Biochemist: How does a small helical protein grip a surface of oily side chains edged with charges, without burying a polar group that has no partner? Our target is a bacterial cAMP-binding domain, of the kind found in CRP and in protein kinase regulatory subunits.

Target sequence: MRLQDINITAGPLFIGLTNEDAITILERCTTVIKVYAKGEYIVRQGDPVVQLLLPVSGFVRTEMITKEGNVVEIDFIEALRPLAPAFLFADRNMFPVDVIAAEDTTVYVIDRIKWLSEMNANERLLLNFMRLMSNIAVFLSNKVQMMSIKSLKGKLALFILENTRPQTPSFRLSRTLTQLAEHFGVQRPSLSRTIGELVSDGVIEWNKKEIRVLDRFKLECLI

Starting minibinder: SELEKLLKELQELVEQVEKGKDSKKVLEKIVKVISKLIDIIQDGDPDGFTEEDRIILISILFKGR

Predicted structure:
Amino acid sequence: MRLQDINITAGPLFIGLTNEDAITILERCTTVIKVYAKGEYIVRQGDPVVQLLLPVSGFVRTEMITKEGNVVEIDFIEALRPLAPAFLFADRNMFPVDVIAAEDTTVYVIDRIKWLSEMNANERLLLNFMRLMSNIAVFLSNKVQMMSIKSLKGKLALFILENTRPQTPSFRLSRTLTQLAEHFGVQRPSLSRTIGELVSDGVIEWNKKEIRVLDRFKLECLI
Amino acid sequence: SELEKLLKELQELVEQVEKGKDSKKVLEKIVKVISKLIDIIQDGDPDGFTEEDRIILISILFKGR
């Protein structure tokens, strides 16, 4: 398969360029082209990220060794997406996963210094890489926020803290318990159990719709 | 947390990208913040994230989406 038969501008690195210009840039900054058969390892977890790896055809999968030593398959990644772009210029620039060809895969190995030079000379290329980094930032922020709300107890603690002050430690709930459960995206029995835990721990009192904070410090620690 | 502070800093830099200010300098700052995020996510999780959570964050860092 010849590179000109592939529209590499379909991927994030070359969006907004002509395919002719994109191919010229890619060939200028590529040091070697590697071809992998299905099942071959492209990189191993812990290998240094000293070059930007761009599969131009094929399909890869990734695996990670857990702390217990088990191998977990994590992702499948289509061609035209660079591998580990966030790691390329990082201080801790080591592949976090094994990368394995899931079918016959052709990888363009891009020199880090030549890539930096191409971005300095081509504003579109620089903006594309910046947007790729920006998208990583947005996805991380969204995921961390979702992870930090993973505890129903923490969500309930925050809700109560927002409706009380140290000087005014109680408030009346304007919602039914069912409505409050819907607000948190949980089933009513789960909310009831969590309320019971906070009451049992002496953190709050809860009588019908009247909620009173007994230990604001402990409540704050749950967020 | 340090993770949340770095993500907030990164969001501010992304906003500068949208405004078109000094693209090279902004990219350098983004790369430095991402480097710190990599260290935190891989070394440990002061917020008590599970190993499964860490794997998801690493996946985002690795593939860019």

Structural biologist: All structures and binding effects here are a model's plausible guesses, not measurements. Mutated residues are the binder's, and the partners we name for them are the target's.

Biochemist: The first step is T50->L + F62->W. T50 has no lasting contact, while F62, on helix 3, fills a pocket that includes the target's I77, L83, F95 and V99.

Structural biologist: The pair comes out behind in the prediction. Tryptophan keeps the backbone hydrogen bond to A84 but trades F95 for F87, and L50 finds no partner. The larger ring may fit less well, though the loop mutation could contribute.

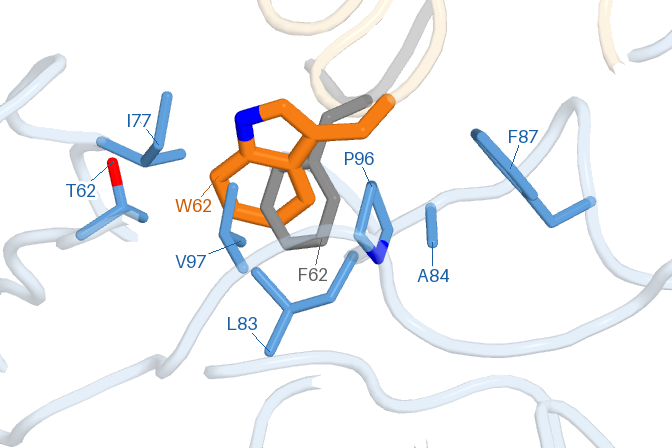
F62->W among the target's I77, L83, F87 and V97, with the old side chain gray, the new one orange and target residues blue. Each close-up shows one of several predicted models, with close polar atoms joined by dashes; the text goes by what most predictions agree on, which may be fewer bonds.

Biochemist: What about S35->L + R65->K? S35, on helix 2, touches A90 and hydrogen-bonds to the D91 backbone. Terminal R65 forms a salt bridge with E78 and lies against R81 and F139.

Structural biologist: That is a large predicted loss, and the binder can no longer be placed reliably. Leucine cannot make serine's hydrogen bond, a possible cause, but the mutations aren't separated.

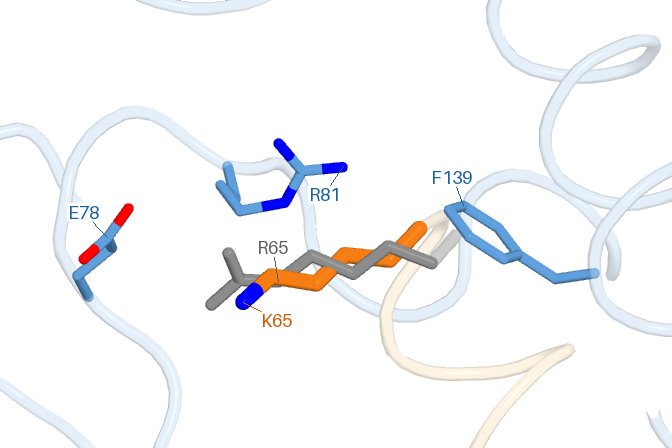
R65->K near the target's E78, R81 and F139.

Biochemist: Next is Q11->M + D39->T. Q11, on helix 1, has no regular partner, and D39 only grazes R92.

Structural biologist: The predicted effect is positive, so both are carried forward. M11 settles against A137, V138 and S141, while T39 still grazes R92 and the binder's Q42 loses its hydrogen bond there. Methionine covering a largely nonpolar patch is a plausible explanation, though it isn't tried alone.

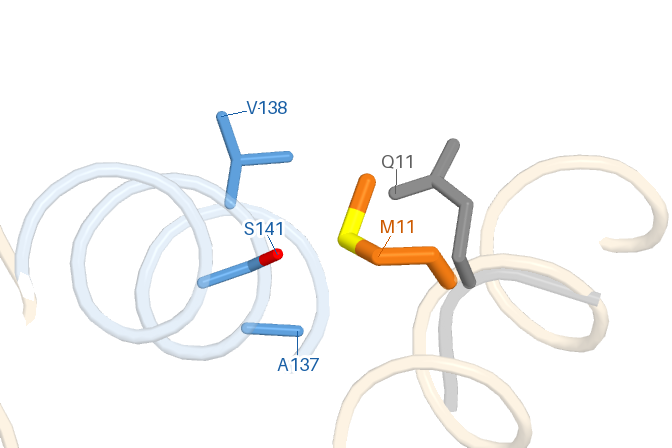
Q11->M beside the target's A137, V138 and S141.

Biochemist: And E4->F + Q42->N? E4 brushes S148, and Q42 has glancing contacts around F87 and R92.

Structural biologist: The prediction is level with the best design so far, so neither stays. F4 rests on V144 and S148, and N42 skims K67 and R92. Extra contact evidently needn't help.

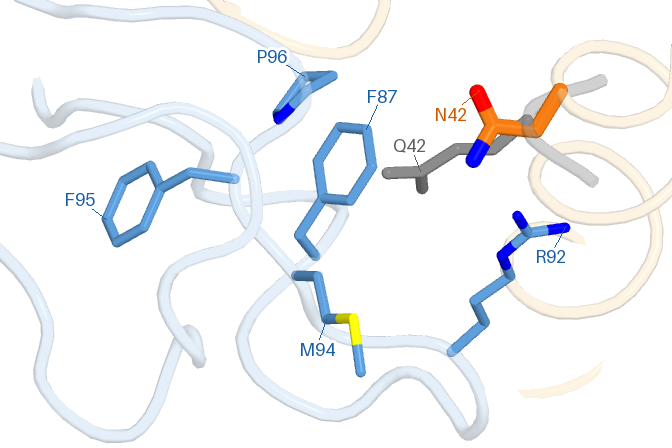
Q42->N near the target's F87, R92 and M94.

Biochemist: I41->E changes a helix 2 residue that leans on L140.

Structural biologist: It is predicted to impair binding severely. Glutamate has no stable partner, and the binder's L3 and L7 lose contact with V144 and L140, respectively. A charge in this oily seam probably disturbs how the helices sit.

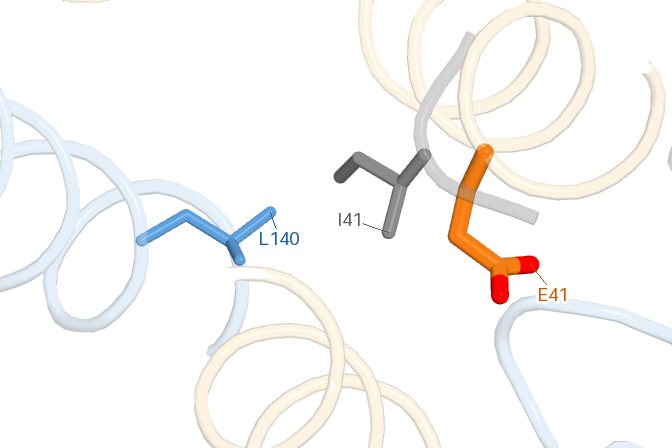
I41->E next to the target's L140.

Biochemist: How about G64->I + R65->W in the tail? The G64 backbone hydrogen-bonds to R81, and R65 has its E78 salt bridge and contacts with R81 and F139.

Structural biologist: It falls far behind in the prediction. I64 reaches P82, P85 and L132, and W65 lies against R81 and F139, but the hydrogen bond and salt bridge are gone. Glycine may allow a backbone shape that branched isoleucine resists.

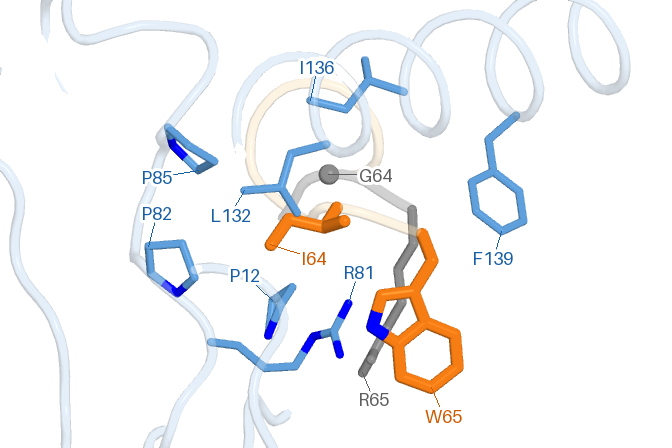
G64->I + R65->W near the target's R81, P85, L132 and F139.

Biochemist: Then G64->W + R65->W, replacing those same partners of R81?

Structural biologist: This underperforms the best design so far in silico, though less drastically. Both rings merely skim the surface around L132 and I136, and both polar links are again missing. Tryptophan seems less disruptive than isoleucine at 64, but the tail may simply not suit bulk.

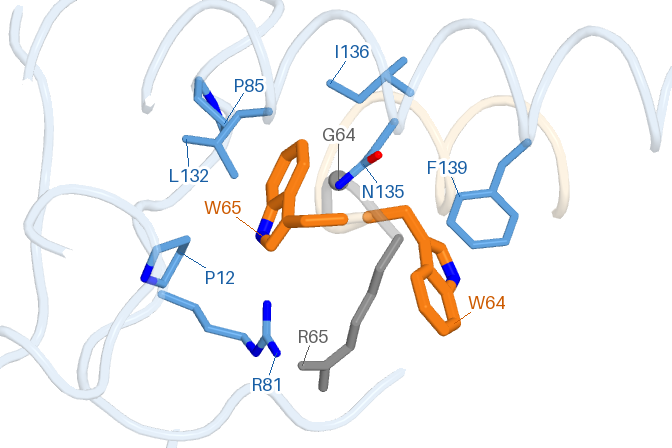
G64->W + R65->W near the target's L132, N135, I136 and F139.

Biochemist: I30->M alters a helix 2 residue resting on M133.

Structural biologist: A predicted gain, and we keep it. Methionine retains M133 and adds S134. Its longer, unbranched chain presumably adapts better to the target's helix.

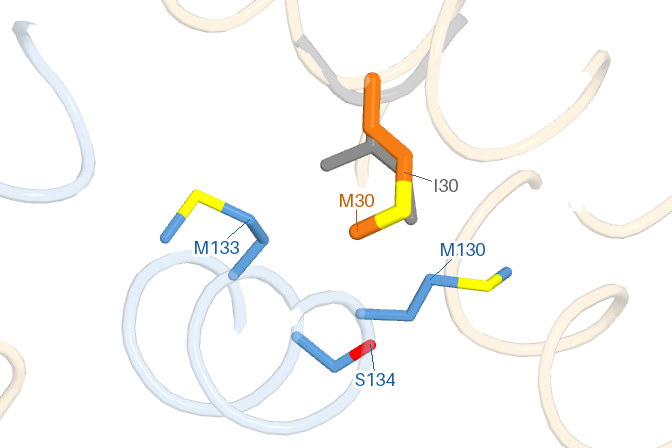
I30->M beside the target's M130, M133 and S134.

Biochemist: What of E4->K + D45->E? E4 now hydrogen-bonds to S148, and D45, in a loop, lightly touches K67.

Structural biologist: The predicted effect is negligible, so both are dropped. K4 only brushes V144 and S148, and E45 has no regular partner. That hydrogen bond appears dispensable.

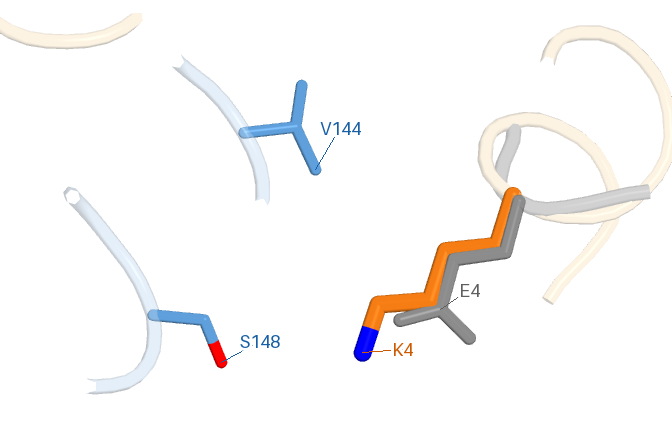
E4->K near the target's V144 and S148.

Biochemist: Consider V14->L + L27->I. V14, on helix 1, contacts S134, and L27, on helix 2, contacts F129 and M130.

Structural biologist: The predicted effect is negative. L14 adds M133, but I27 leaves both partners and just grazes L126. The binder's S23 and V26 also lose M130, and K24 loses N120. Branching near the backbone may fill this spot poorly, though L14 could share responsibility.

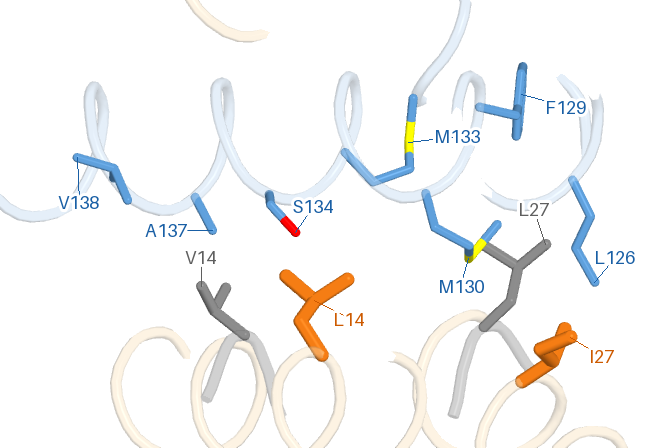
V14->L + L27->I near the target's F129, M130, M133 and S134.

Biochemist: And D45->E alone, given aspartate's faint contact with K67?

Structural biologist: No real change is predicted, and D45 stays. Glutamate makes no lasting contact, so this position probably contributes little.

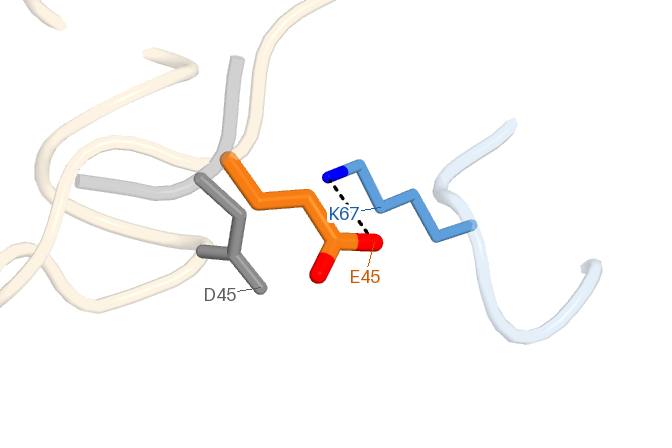
D45->E near the target's K67.

Biochemist: Now V17->F + L27->F. V17, on helix 1, touches M130, and L27 sits against F129 and M130.

Structural biologist: This comes out ahead in the prediction and becomes the best design so far. F17 spreads over L127, M130, R131 and S134, while F27 nestles among F89, M119, L126, F129, M130 and M133. The binder's E18 gains a salt bridge to R131, although M30 loses S134. The rings likely cover hydrophobic surface that smaller side chains leave open, but their shares can't be separated.

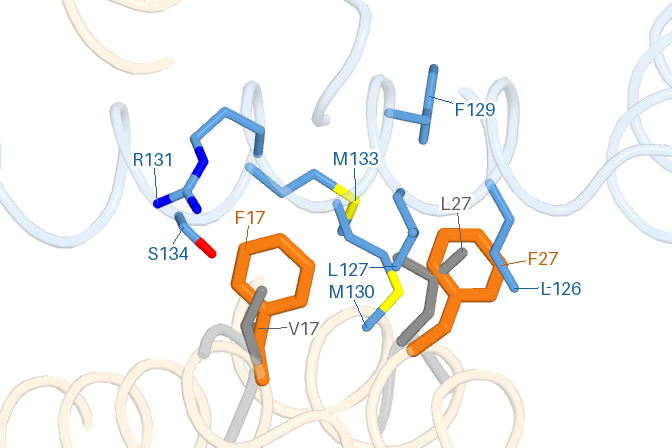
V17->F + L27->F around the target's L127, F129, M130 and M133.

Biochemist: What about S23->L + D45->E? S23, on helix 2, skims E123, L126, L127 and M130, while D45 currently has no partner.

Structural biologist: It is a draw in silico, and neither is kept. L23 lies against E123, L127 and M130, and E45 brushes K67. Perhaps this rim is too exposed to reward leucine.

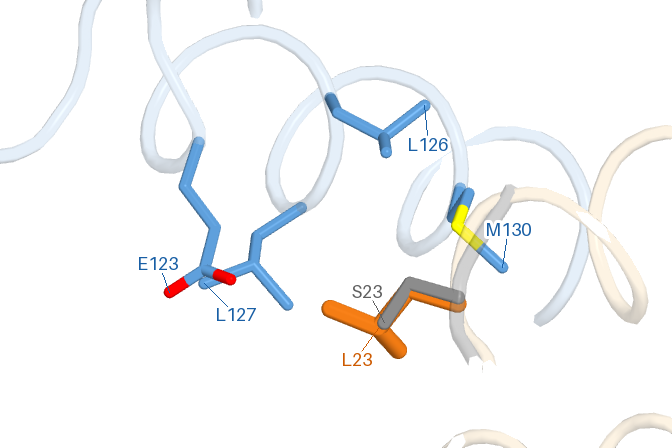
S23->L beside the target's E123, L127 and M130.

Biochemist: R65->N changes the terminal residue, whose only firm partner now is F139.

Structural biologist: Predicted binding holds steady, and R65 remains. Asparagine keeps F139 and gains a backbone hydrogen bond to R81, so the positive charge seems unnecessary here.

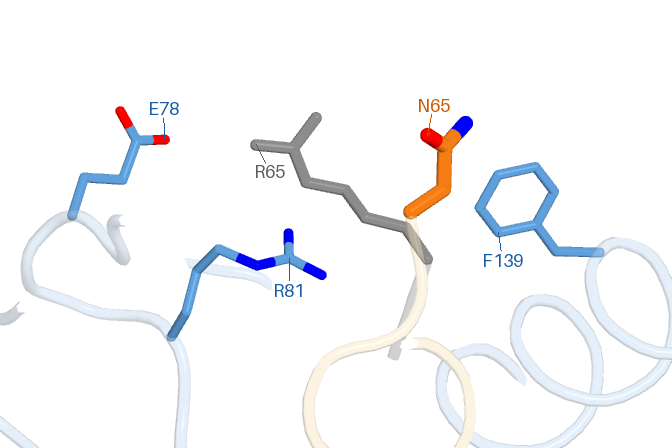
R65->N near the target's E78, R81 and F139.

Biochemist: And V26->P, where valine in helix 2 leans on M130?

Structural biologist: That brings a predicted loss. Proline scarcely reaches M130, the binder's F17 loses R131 and S134, and the E18 salt bridge disappears. Lacking a backbone NH, proline probably distorts the helix and shifts its neighbor.

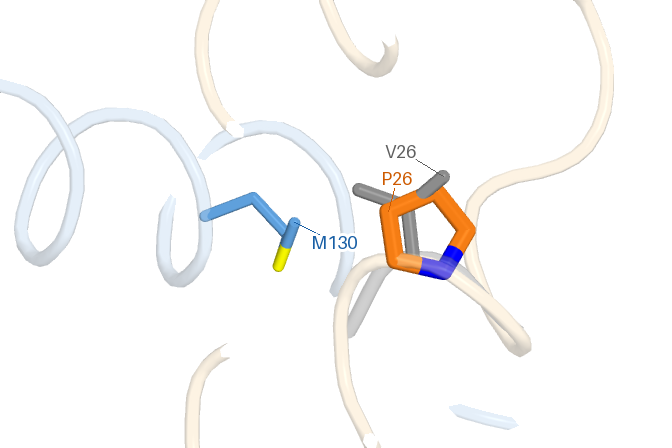
V26->P next to the target's M130.

Biochemist: D53->Q removes a charge from helix 3. Aspartate touches M147 and forms a salt bridge with K150.

Structural biologist: The prediction hardly moves, so D53 stays. Glutamine keeps M147 without the salt bridge, which may be worth little when water competes for both charges.

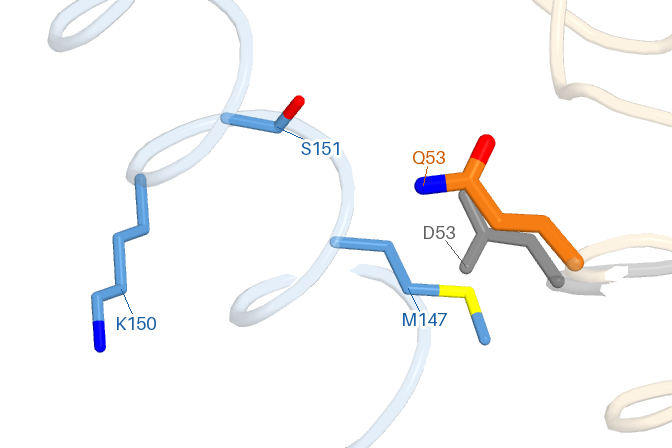
D53->Q near the target's M147 and K150.

Biochemist: I38->V shortens a helix 2 residue that contacts F87.

Structural biologist: The predicted effect is neutral, and I38 is retained. Valine keeps F87 and also meets A90, so a slightly smaller hydrophobe apparently suffices.

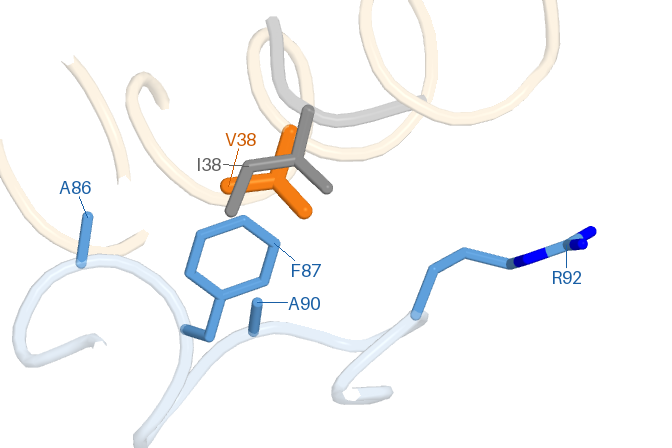
I38->V beside the target's F87 and A90.

Biochemist: Which design is best overall?

Structural biologist: The one carrying Q11->M + V17->F + L27->F + I30->M + D39->T. It far outperforms the start in silico, with a confidently modelled interface.

Final sequence: SELEKLLKELMELVEQFEKGKDSKKVFEKMVKVISKLITIIQDGDPDGFTEEDRIILISILFKGR

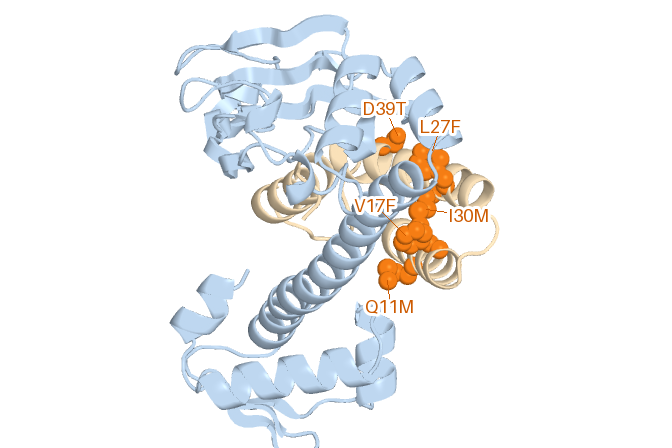
The final complex, with the target pale blue, the binder pale orange and side chains that differ from the start as orange spheres.

Biochemist: So what does this target want from a binder?

Structural biologist: The predictions favor broad hydrophobic coverage of the target's helical surface from L126 to V144, using phenylalanines at binder positions 17 and 27 and methionines at 11 and 30. M30 ends without a firm target contact, so its role is uncertain. Helix 3 supplies L57, I60 and L61 against the target's L140, and F62 for the pocket around I77 and V97. Binder positions 38 and 41 suit nonpolar side chains. Keeping the binder's S35, G64 and F62 looks prudent, although each was changed only alongside another mutation.

Binder positions 4, 23, 45 and 53 appear tolerant, and 65 accepts asparagine. The predictions argue against a negative charge at 41, proline at 26 and a pair of bulky residues at 64 and 65, and they don't reward added contact for its own sake.